A glutamate projected from one helix of the target, a charged side chain in a row of largely hydrophobic ones, and the starting nanobody reached it with both CDR1 and CDR2. The target was an HPt domain-containing protein from Cytophagales, possibly a single domain of the full protein. Every structure and binding outcome here was computed, not measured.

Target sequence: MPENNHKNKSLIESLAELSKDDPAFRKEMDVLFIETLQEFMASFQQGMQQANLDTLSFAIHKIKFAVQIYGIQSLYNEAEKGRQLIQSKRQTPQIVQQMIANVGQLCQQQINQLKQQLGKA

Starting nanobody: QVQLQESGGGLVQPGGSLRLSCIASGRLSSSLLLGWFRQVPGKERTFVSGIGLRSGKTYYVNSVKGRFTISRDRAKNTVYLQMNSLKPEDTAVYYCAAITLLPDGGYWGQGTQVTVSS

Structure prediction before any mutation:
């Protein structure tokens, strides 16, 4: 909805300013995002392994706002390719495992970056 | 879902005080922050103050530190914003918000007008 997109832009800007003005708030958000990424990795793997579109669609939808906040569109794009593969019913076990690995690596790279940043405080 | 209802706005002279209230109903389990944003006509909503729902820690934008105090009554599921030493630049519609990392970004009240004018 246009109103929801407008609220999200304003909210993203306000969260960025709060994170700049208050490092403790940024740390709380980073901890929550790490947890969110870990849950996403598990749900995406399960959805891909079971060829379950509902699980995949729900997982991808759940992480969409956090991806926008943190600017990691590549994660969203790669996960959506996985959902589209399952939707097409053209998957092989090899391609499924490769896509699980690709998404997992993107998530783990982000998690590692966030943990490193949390350790510098 | 979470529903939020604000009250307590009004017209006040510079230097005066107001207390905003926001009653939350529904589940807040996925929320990062419960607090207040404000909006001046023609501009975006901006953060004012909030309480971190995981930590209980209070947060304030720099322009209101020392003047505004946020508090929460967990039994009544209500957050309060005590606004002291009000200035004309505090004039805005104040929205209660429960902020999440989920797709909607958060839940919002209807807003309450605060006007600081002589």

Residues were numbered sequentially along each chain, without an antibody numbering scheme. The glutamate was target E28, hydrogen-bonded to the binder's S55 and Y59. Beside it, target F25 met binder L32, L33 and Y59. CDR3 stretched from target L11 and L15 to F33, H61, K62 and A66, while the framework rested against S10, L11 and L18. Each variant was built on the working design, the best so far, and compared with it. Mutations always refer to the binder.

Under S55T with G105S, predicted binding was impaired. In CDR2, T55 kept the serine's hydrogen bond and contact with target E28. In CDR3, S105 formed a hydrogen bond to target N8, which the glycine had only grazed. These contacts did not explain the loss, and the pair was dropped.

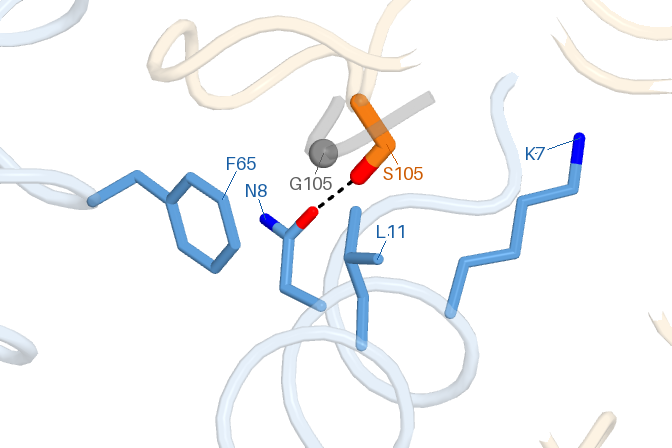
G105S is shown with the old residue in gray, the new side chain in orange, and target K7, N8, L11 and F65 in blue. In every panel, a dashed line is a polar contact in that particular model; a bond that most other predictions lack is treated as absent in the text.

With L102I, modelled binding stayed about where it was. This CDR3 leucine had leaned on target K62, whereas isoleucine only brushed K62 and F65. Elsewhere, binder E44 gained a salt bridge to target K9 and binder Y59 lost its hydrogen bond to E28. The shifts may have offset one another, and the working design kept its leucine.

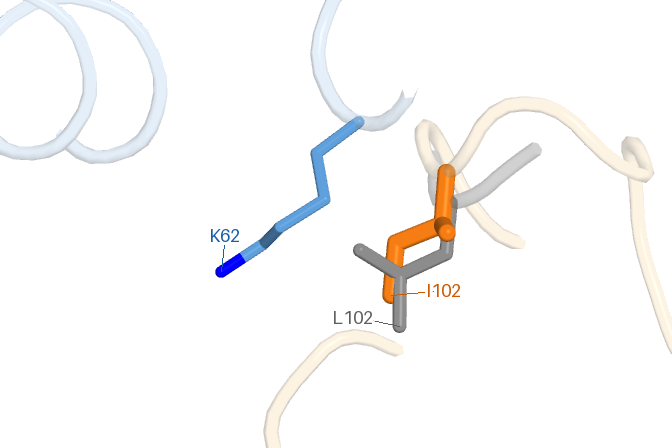
L102I is shown beside target K62.

Engagement of the target by the L32I variant was predicted to persist essentially unchanged. In CDR1, isoleucine gave up contact with target E28 but still met F25, M29 and the target's own L32. Either isomer apparently covered this hydrophobic patch adequately, and the mutation was not adopted.

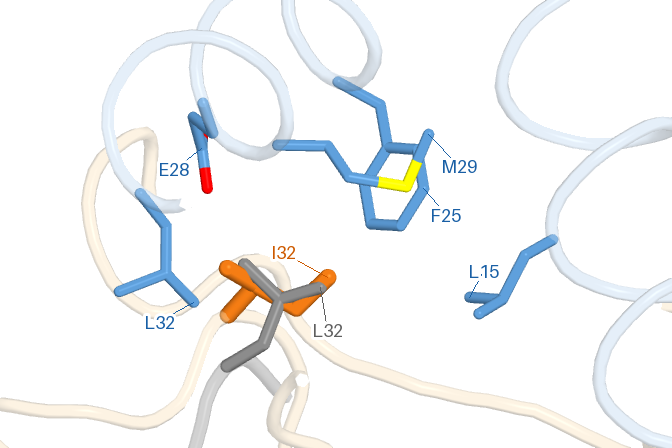
L32I is shown among target L15, F25, E28, M29 and L32.

When L101I was introduced, the computed verdict for binding was impairment. This CDR3 leucine had nestled among target L32, F33 and A66, and isoleucine held only L32. Isoleucine branches closer to the backbone, which probably kept it from filling the same space. Small gains elsewhere did not compensate, so L101 stayed.

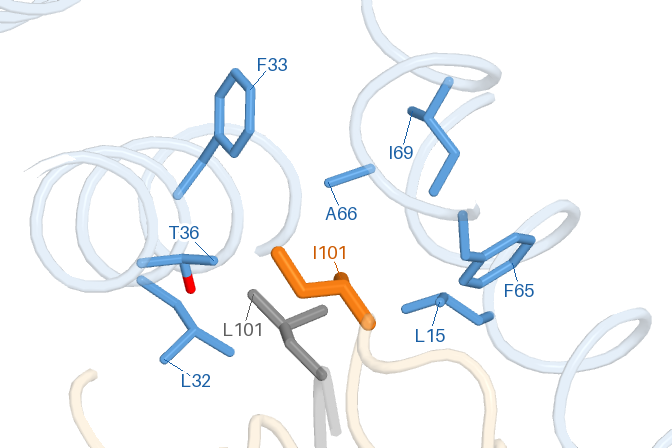
L101I is shown among target L15, L32, F33, T36, F65, A66 and I69.

Taken together, Y59S and G105R appeared to disfavor predicted binding strongly. The variant could not be placed reliably on the target, so its contacts were unknown. Y59 had spanned target L18, D22, A24, F25 and E28, far more than a serine could cover, while G105 had sat close enough to the target that an arginine might crowd it. Either could have been responsible, and neither was kept.

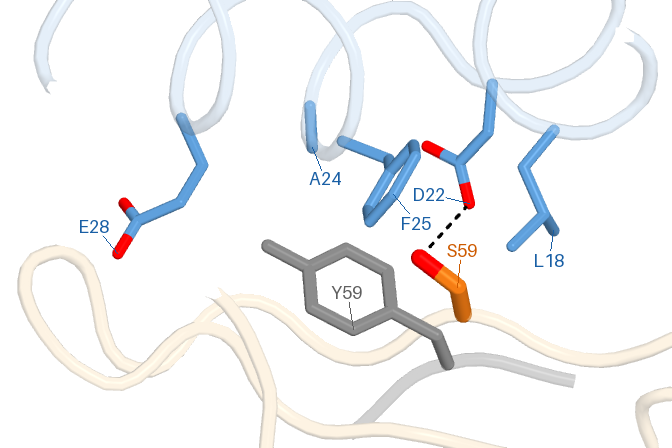
Y59S is shown with target L18, D22, A24, F25 and E28.

Under K57L, predicted binding was improved. The CDR2 lysine had rested against target A24, which leucine merely skimmed, but binder L53 and R54 gained hydrogen bonds to E28 through their backbone. The benefit may therefore have been indirect, with the loop settling better around the glutamate. K57L entered the working design.

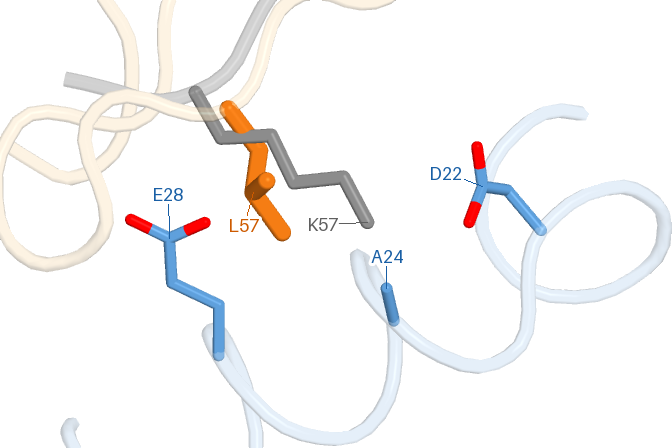
K57L is shown near target D22, A24 and E28.

With L102I and P103F together, modelled binding went up sharply. I102 stayed against target K62. F103 kept the proline's contacts with H61 and K62, reached F58, and made a backbone-to-backbone hydrogen bond with K62. Binder L101 gained a similar bond to target A66, although L53 lost its bond to E28.

Phenylalanine offers both a broad ring and the backbone NH that proline lacks. Since L102I alone had been neutral earlier, P103F was the likelier source of the gain, though it was not tested by itself. Both were carried forward.

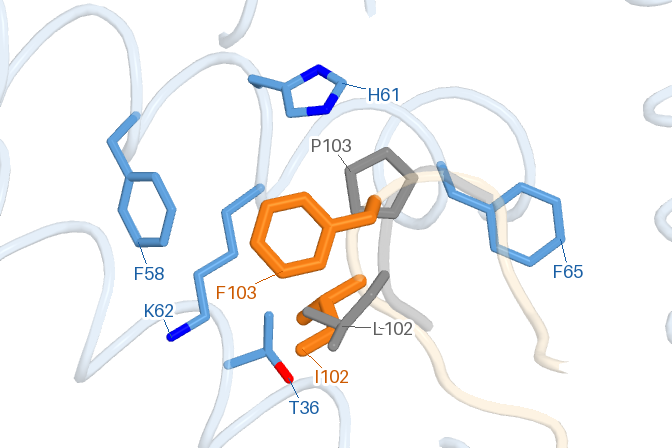
P103F and L102I are shown with target T36, F58, H61, K62 and F65.

Engagement by the D104S variant was predicted to remain much the same. Aspartate and serine at this CDR3 position both lay at the fringe of target N8, L11 and F65, suggesting that the charge contributed little. D104 was retained.

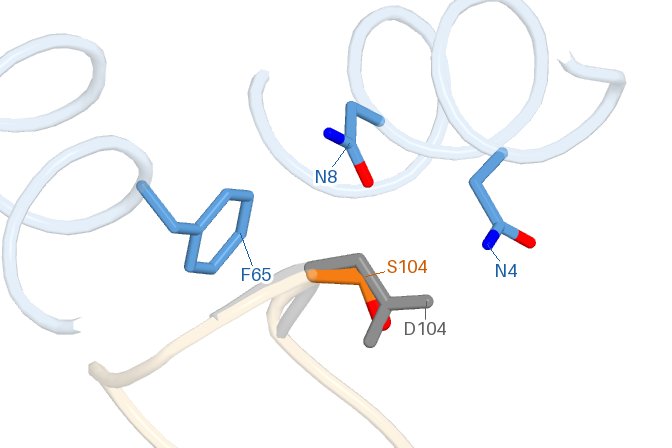
D104S is shown near target N4, N8 and F65.

When S55E and Y59N were introduced, the computed verdict was severe impairment. E55 kept a backbone hydrogen bond to target E28 but replaced the serine's hydrogen-bonding hydroxyl with a nearby negative charge. N59 still touched target L18 and formed a hydrogen bond to D22, yet lost A24, F25 and the bond to E28. Charge repulsion and the missing ring were both plausible causes, and the pair was discarded.

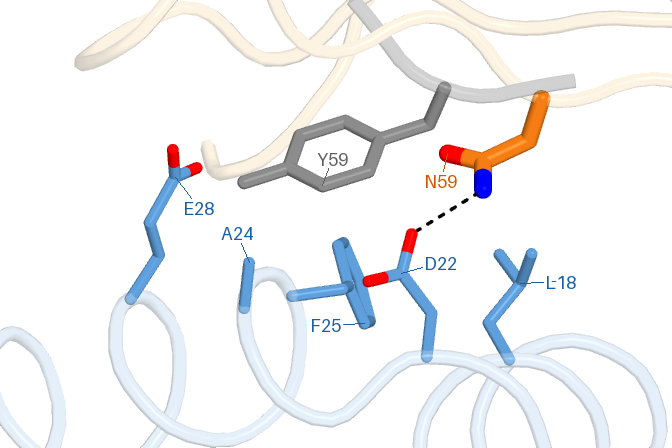
Y59N is shown with target L18, D22, A24, F25 and E28.

Taken on its own, S31E appeared neutral for predicted binding. Serine and glutamate alike made only glancing contact with target L32, so this edge of CDR1 seemed to have room for a charge but no partner for it. The working design did not change.

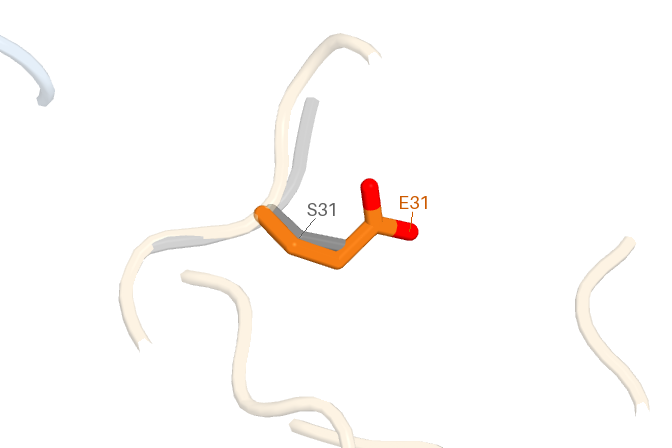
S31E is shown with no target residue close enough to be drawn.

Under L32I with L33S, predicted binding was greatly impaired. I32 still met target F25 and M29 but lost E28 and L32, while S33 scarcely reached the F25 ring that leucine had pressed against. L32I had been tolerated in an earlier background, which cast suspicion on the small, polar serine without isolating it. Both leucines stayed.

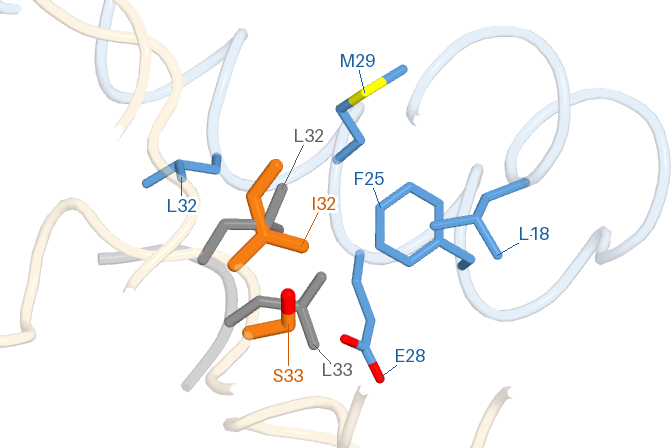
L32I and L33S are shown with target L18, F25, E28, M29 and L32.

With S31V and L53N together, modelled binding went up. Before and after, position 31 in CDR1 only grazed target L32, and position 53 in CDR2 only grazed E28. The contacts did not account for the gain, nor could it be assigned to either mutation. Both joined the working design.

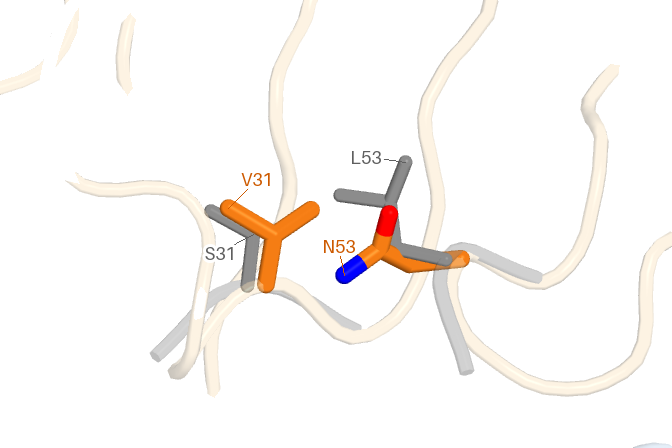
S31V and L53N are shown with no target residue close enough to be drawn.

Engagement by the variant carrying V31Y and L33W was predicted to wane greatly. Y31 had no consistent contact with the target, and W33 met target F25 just as leucine had, without finding new partners. Binder E44 also lost contact with target S10. The bulky rings may have disturbed the seating of CDR1, though the contacts showed little of this. The pair was set aside.

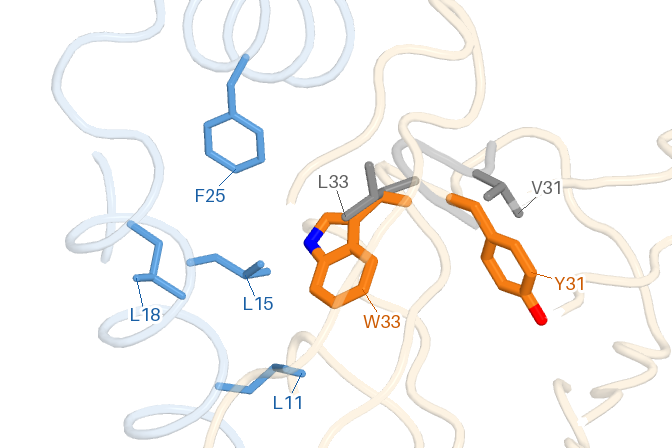
L33W and V31Y are shown with target L11, L15, L18 and F25.

When D104G and G105D were introduced, the computed verdict was impairment. The swap moved the aspartate one step along CDR3, where it brushed target N4 and N8, and both positions lost their light touch on L11. Glycine allows backbone shapes that other residues resist, so replacing G105 may have strained the loop. That fitted the earlier serine and arginine variants, although each had carried a second mutation. The swap was not kept.

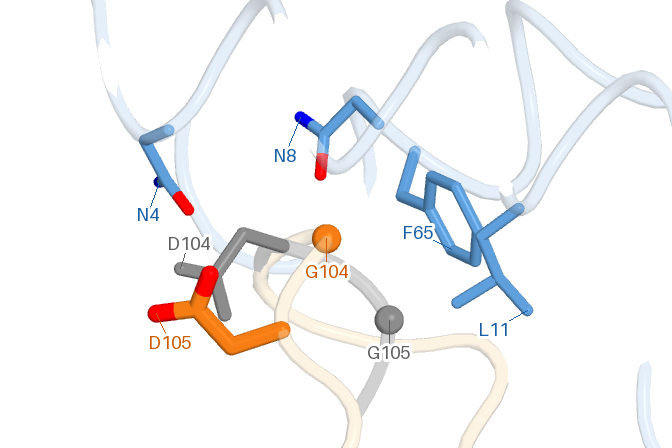
D104G and G105D are shown near target N4, N8, L11 and F65.

Taken together, L33I and L101Y appeared to disfavor predicted binding heavily. I33 remained against target F25. Y101 kept the leucine's contacts with target M29, L32 and F33, extended to I69 and Y70, and made hydrogen bonds to Y70 and the M29 backbone. It still touched A66 but lost the backbone hydrogen bond there. Neither mutation was adopted.

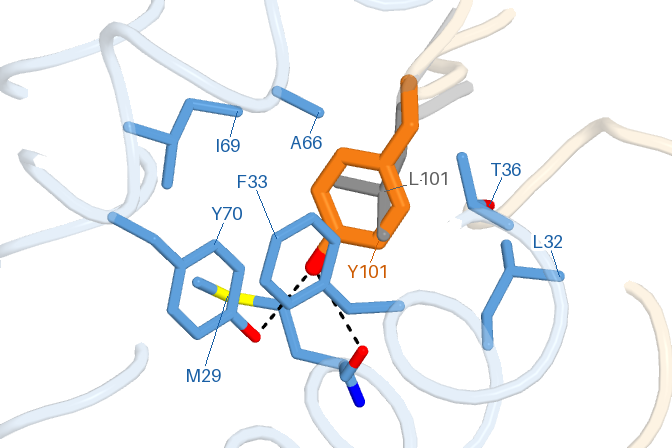
L101Y, from the paired variant, is shown among target M29, L32, F33, T36, A66, I69 and Y70.

Under L101Y alone, predicted binding was again greatly impaired, so the tyrosine was enough to cause such a loss. It made the same contacts and again gave up the bond to target A66, while binder S55 lost its backbone bond to E28. The larger ring probably displaced the loop from its close fit, at a cost the added contacts could not repay. L101 remained.

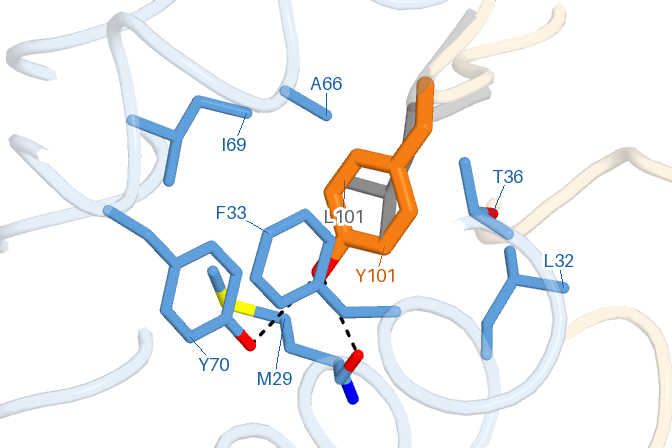
L101Y, as a single mutation, is shown among target M29, L32, F33, T36, A66, I69 and Y70.

The best design overall carried S31V, L53N, K57L, L102I and P103F. Its interface was modelled with confidence, and it was predicted to bind far better than the starting nanobody.

Final nanobody: QVQLQESGGGLVQPGGSLRLSCIASGRLSSVLLLGWFRQVPGKERTFVSGIGNRSGLTYYVNSVKGRFTISRDRAKNTVYLQMNSLKPEDTAVYYCAAITLIFDGGYWGQGTQVTVSS

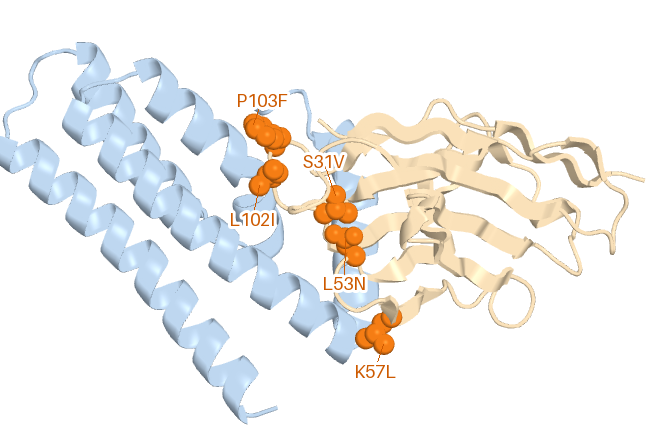
The final complex is shown with the target in pale blue, the binder in pale orange, and side chains that differ from the start as orange spheres.

The predictions favored hydrophobic side chains of well-matched shape at the core of the interface. Binder position 101 preferred leucine against target M29, L32 and F33, with its backbone bonded to A66. Phenylalanine at 103, alongside I102, suited target F58, H61 and K62. Target F25 was best served by leucine at binder 33 and Y59, with leucine or isoleucine at 32. Target E28 suited neutral hydrogen-bond donors, namely S55, Y59 and the CDR2 backbone. Peripheral contacts were light but could matter, as the gains with L57 and the V31/N53 pair suggested.

The clearest mutations to avoid were isoleucine and tyrosine at 101. On the weaker evidence of paired mutations, the predictions also discouraged a negative charge beside target E28, a small polar residue at 59, a much smaller or larger residue at 33, and any replacement of G105.